The target is a cupin type-2 domain-containing protein from Actinomycetes.

Target sequence: MVVRPGEGRTFAYAGQPMRVLAETQGFAVVEMTVPPRFAGPVPHRHHGFDEGIHVLSGTLLLTYGTDDPVEATAGAFCLTPRGVRHTFANPTDEPAQVLGLWSPGPAGLAFMADVGALIPPGGAPDPAEVAAVYAAHDSDLLP

Starting nanobody, numbered sequentially along the chain: QVQLQESGGGLVQPGGSLRLSCAASGTIVNINLMGWYRQAPGKERELVASISSGGKTYYAESVEGRFTISRDNVKNTLYLQMNSLKPEDTAMYYCRDLFGRSWGQGTQVTVSS

All structures, and the effect of each mutation on binding, are computational predictions rather than measurements.

The first mutant changes K to E at position 56 of the binder, in CDR2, where the lysine rests against target A136. Built from the starting design, which is the initial baseline, it is predicted to be much the weaker binder. It cannot be placed reliably on the target. Target D138 lies nearby, so the charge reversal probably brings two carboxylates into conflict.

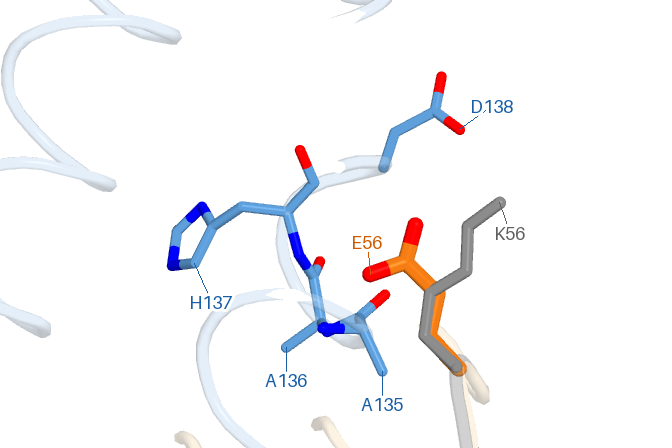
K56E laid onto the earlier pose near target A135, A136, H137 and D138, with the old side chain gray, the new one orange and target residues blue. Here and below, any dashes link polar atoms that lie close in one sampled model; the text follows the consensus of the predictions, so the two can differ.

The next mutation is M to I at position 34, a CDR1 residue with no consistent target contact. The mutant is predicted to outperform the baseline and is carried forward. I34 also stays off the target, but binder L33 gains contact with target A132 and binder Y37 with target E129, while the hydrogen bond from binder N32 to target D114 drops out. The benefit is presumably indirect, perhaps because the β-branched side chain adjusts how CDR1 sits.

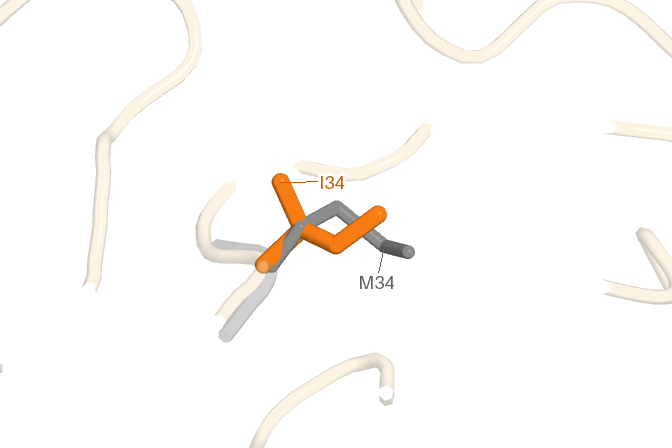
M34I, with no target residue near enough to be drawn.

On this background, K to R at position 56 again replaces the lysine that lies against target A136. This mutant is a stronger predicted binder than the baseline and takes its place. R56 spans target A135, A136 and D138 and forms a salt bridge with D138, although binder L33 loses contact with target A132. Arginine's longer reach and broad guanidinium group probably let it cover the alanines while engaging the aspartate.

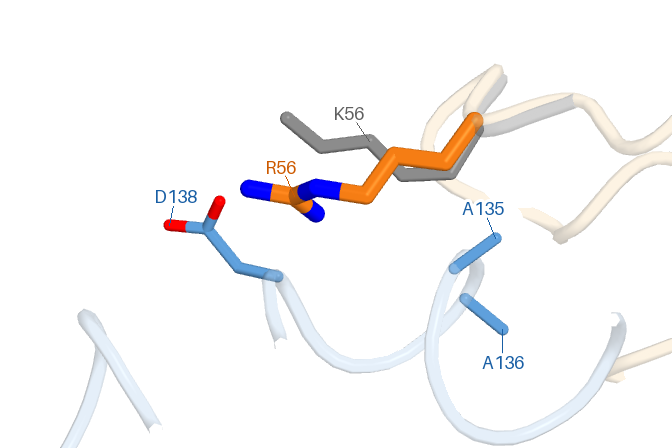
K56R with target A135, A136 and D138.

In CDR3, F to P at position 99 replaces a ring that sits against target D114, A117, L118 and V133. The resulting mutant is expected to bind far more weakly than the baseline. P99 reaches only A117, and binder L33 regains target A132. Proline probably cannot cover the largely nonpolar patch that the phenyl ring occupies, and it may also constrain the loop.

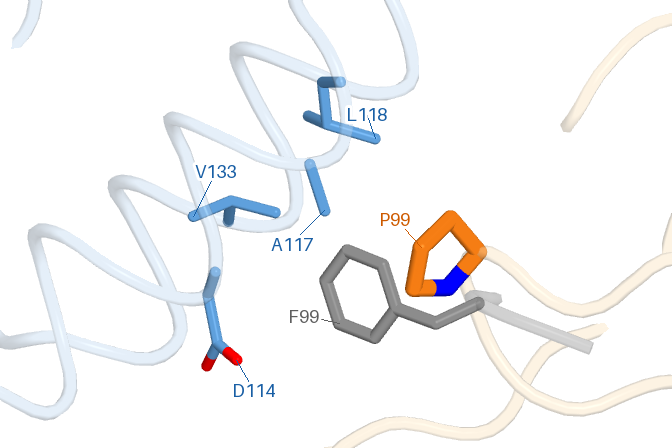
F99P with target D114, A117, L118 and V133.

The mutation F to G at position 99 removes that same ring and its contacts with the target altogether. In the prediction, the mutant falls far short of the baseline. G99 only grazes target A117 and L118. Binder L98 picks up target E129, but binder Y37, S52 and R56 lose close contact with target E129, A136 and A135, respectively. Since rigid proline and flexible glycine both fare badly, the missing hydrophobic bulk is the likeliest shared cause.

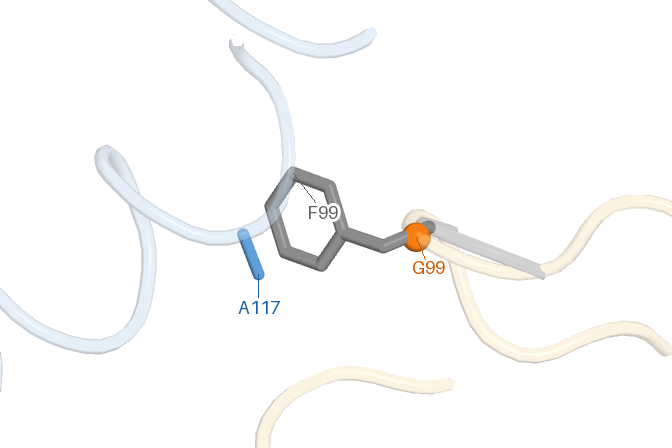
F99G with target A117, the old binder laid onto the new pose.

Back in CDR2, R to F at position 56 replaces the arginine that covers target A135 and A136 and pairs with D138. This mutant is a much weaker predicted binder than the baseline. F56 still touches A136 and D138, but the salt bridge and the A135 contact are gone. A large, flat side chain appears to be a poor substitute for a charged one beside the aspartate.

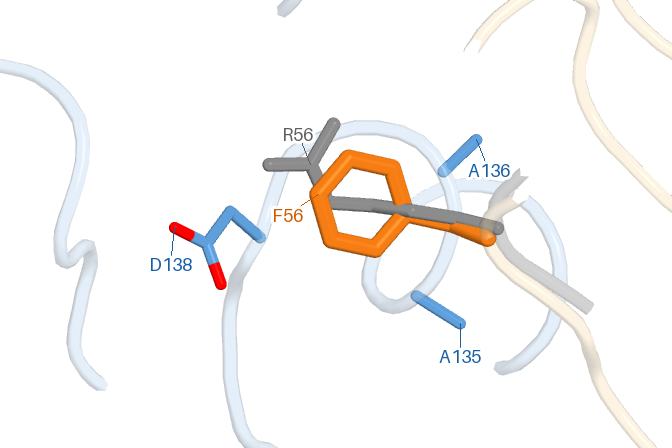
R56F with target A135, A136 and D138.

The mutation R to L at position 56 puts an aliphatic side chain in place of the same arginine, the partner of target A135, A136 and D138. Its computed binding is far weaker than the baseline's. The model finds no dependable placement for this mutant. Together with the glutamate and phenylalanine results, this suggests that the position needs positive charge.

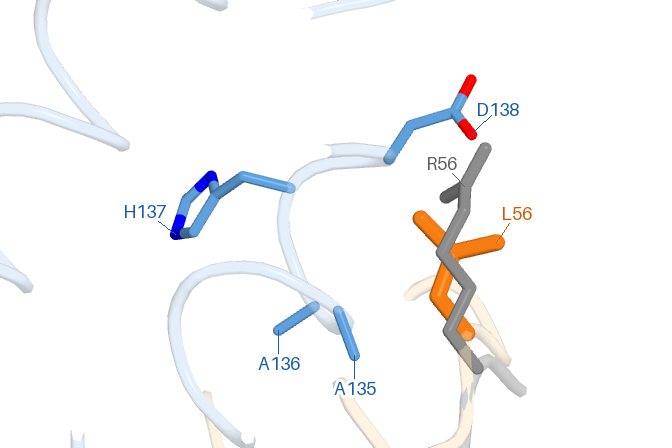
R56L with target A135, A136, H137 and D138.

In CDR1, N to R at position 32 replaces an asparagine whose hydrogen bond to target D114 comes and goes among the models. The mutant is predicted to outperform the baseline and is adopted. R32 forms a salt bridge with D114, and binder L33 recovers its contact with target A132. A charged pair probably holds this part of the interface more firmly than the neutral hydrogen bond does.

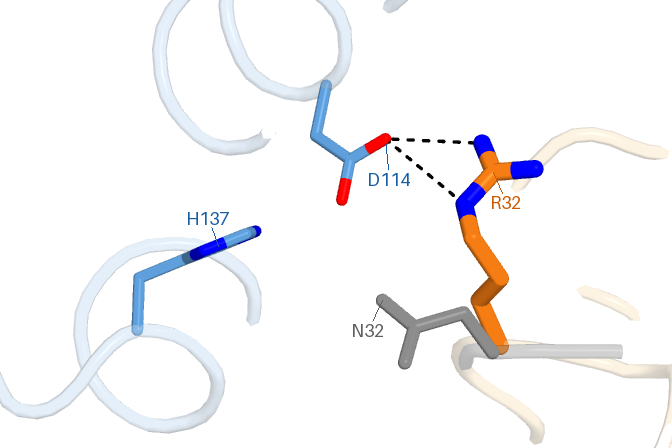
N32R with target D114 and H137.

The next mutant carries R to S at position 101, a CDR3 residue without any lasting target contact. Its predicted binding is about the same as that of the baseline, which is retained. S101 likewise makes no regular contact, consistent with a position where charge and size matter little to the interface.

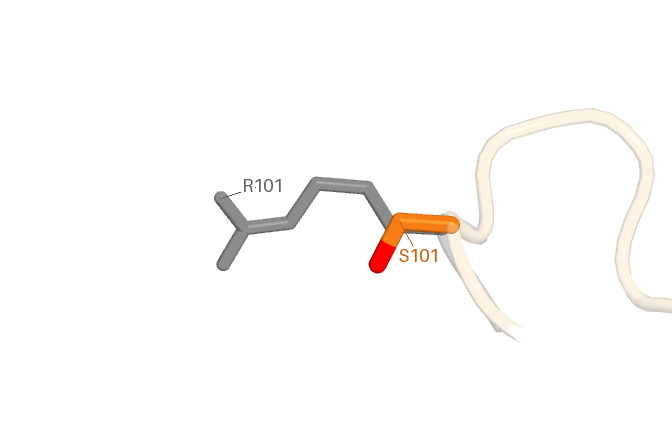
R101S, with no target residue within drawing distance.

In CDR2, S to K at position 52 lengthens a small residue that sits against target A136. The mutant is expected to be much the weaker binder. K52 keeps that contact and adds a hydrogen bond to the A136 backbone, but binder L33 loses target A132 and binder Y58 loses target A128. The longer side chain may shift the binder on the target helix, at a cost the new bond does not repay.

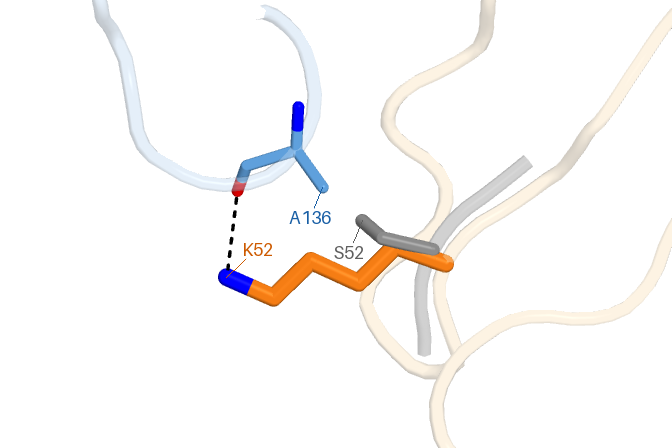
S52K with target A136.

The mutation L to W at position 33, in CDR1, enlarges a residue nestled against target A132, V133 and A136. In the model, the mutant underperforms the baseline by a wide margin. No well-defined complex emerges. The indole is probably too large for the space that leucine fills against the helix.

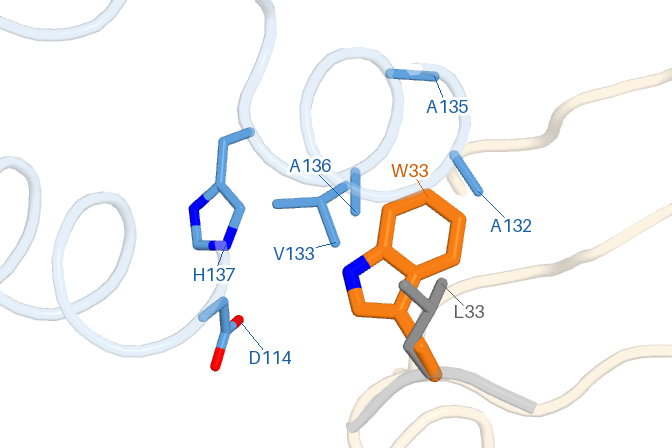
L33W laid onto the earlier pose, with target D114, A132, V133, A135, A136 and H137.

The mutation S to F at position 50 affects a CDR2 residue that only brushes target A132. This mutant is a far weaker predicted binder than the baseline. F50 makes fuller contact with A132, but binder Y37 and L47 no longer rest against target E129, and binder F99 loses target V133. The ring seems to act as a wedge, gaining a local contact while loosening the surrounding ones.

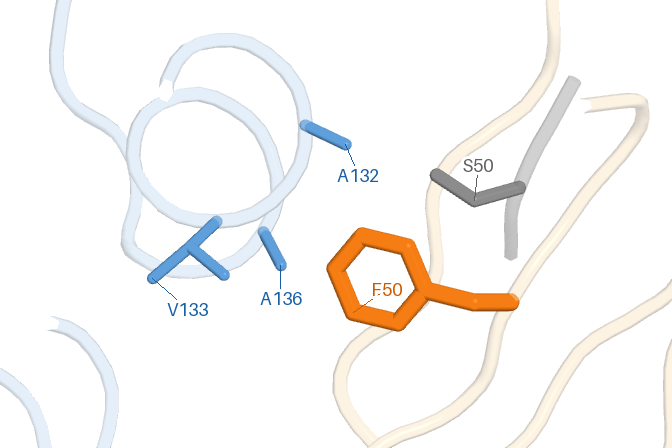
S50F with target A132, V133 and A136.

A branched, nonpolar residue is introduced by S to V at position 52, where the serine adjoins target A136. The mutant is computed to bind far more weakly than the baseline. V52 still touches A136, but binder L33, R56 and Y58 lose target A132, A135 and A128, respectively. The losses overlap with those seen for lysine, suggesting that this site has little room for anything bulkier than serine.

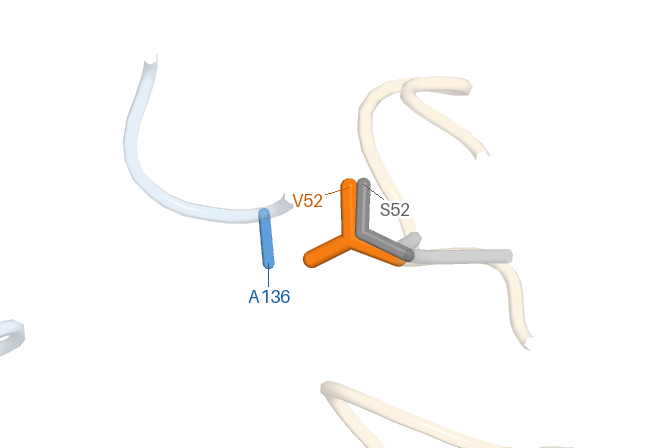
S52V with target A136.

The mutation L to N at position 33 places a polar residue of similar size where leucine meets target A132, V133 and A136. The mutant is predicted to underperform the baseline, though less severely than the tryptophan mutant. N33 stays near the same residues but only skims them. Their nonpolar side chains offer an amide no hydrogen-bond partner, so the position appears to need both moderate size and hydrophobicity.

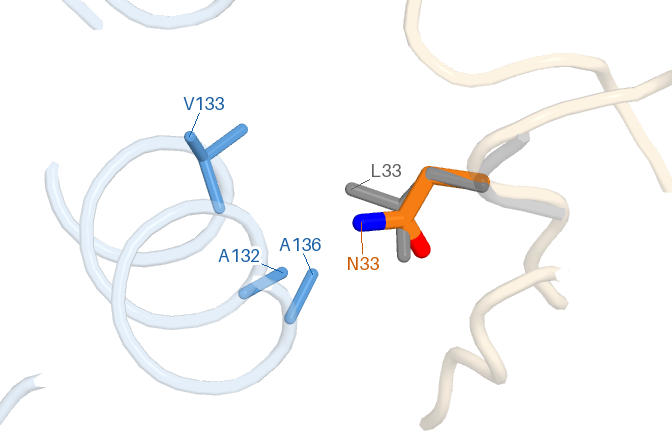
L33N with target A132, V133 and A136.

In CDR2, Y to R at position 58 replaces a ring that lies across target A128, A131 and A132. This mutant is a much weaker predicted binder than the baseline. Its position on the target is left unresolved. The alanines likely suit a flat aromatic face and provide no counter-charge for arginine.

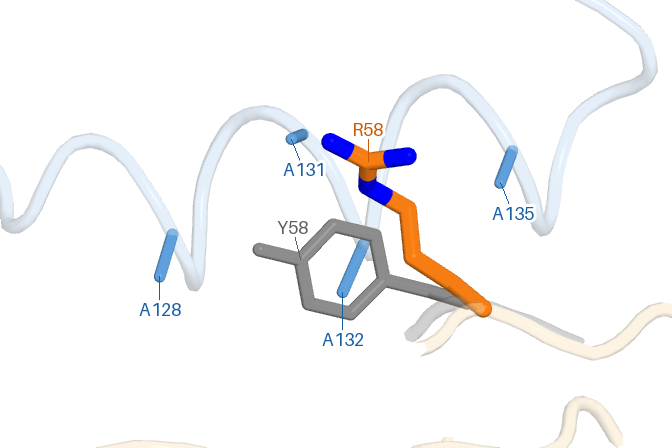
Y58R with target A128, A131, A132 and A135.

The best design overall combines M34I, K56R and N32R. It is predicted to bind far better than the starting nanobody, with a confidently modelled interface.

Final sequence: QVQLQESGGGLVQPGGSLRLSCAASGTIVNIRLIGWYRQAPGKERELVASISSGGRTYYAESVEGRFTISRDNVKNTLYLQMNSLKPEDTAMYYCRDLFGRSWGQGTQVTVSS

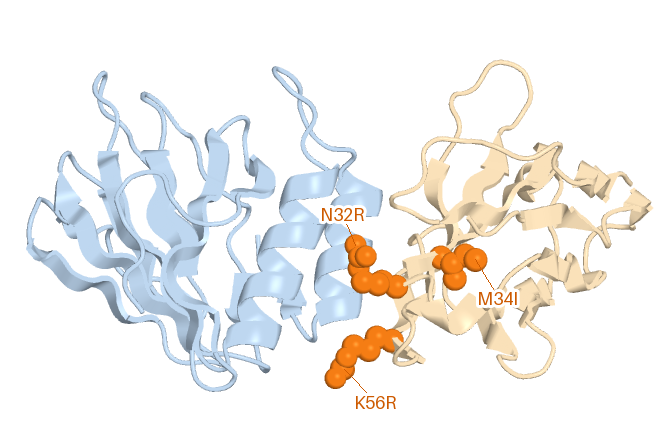
The whole final complex, with the target pale blue, the binder pale orange and the side chains that differ from the start shown as orange spheres.

The predictions favor a binder that fits closely over the target's alanine-rich helical surface and pairs with the acidic residues around it. The nonpolar contacts call for a large hydrophobic side chain such as F99 against target A117, L118 and V133, a medium aliphatic one such as L33 against target A132, V133 and A136, and an aromatic ring such as Y58 over target A128, A131 and A132. Arginine is preferred at binder positions 32 and 56, where it forms salt bridges with target D114 and D138. Target E129 is engaged by a salt bridge from binder R96, a hydrogen bond from Y37 and contact with L47, although none of these is tested by mutation. Isoleucine at binder position 34 appears to help indirectly, and position 101 tolerates serine.

The predictions disfavor side chains bulkier than serine at binder positions 50 and 52, an oversized or polar residue at 33, an acidic or nonpolar residue at 56, and loss of the rings at 58 and 99. Added positive charge is favored where it meets a target carboxylate, and added contact only where it leaves the neighboring contacts largely intact.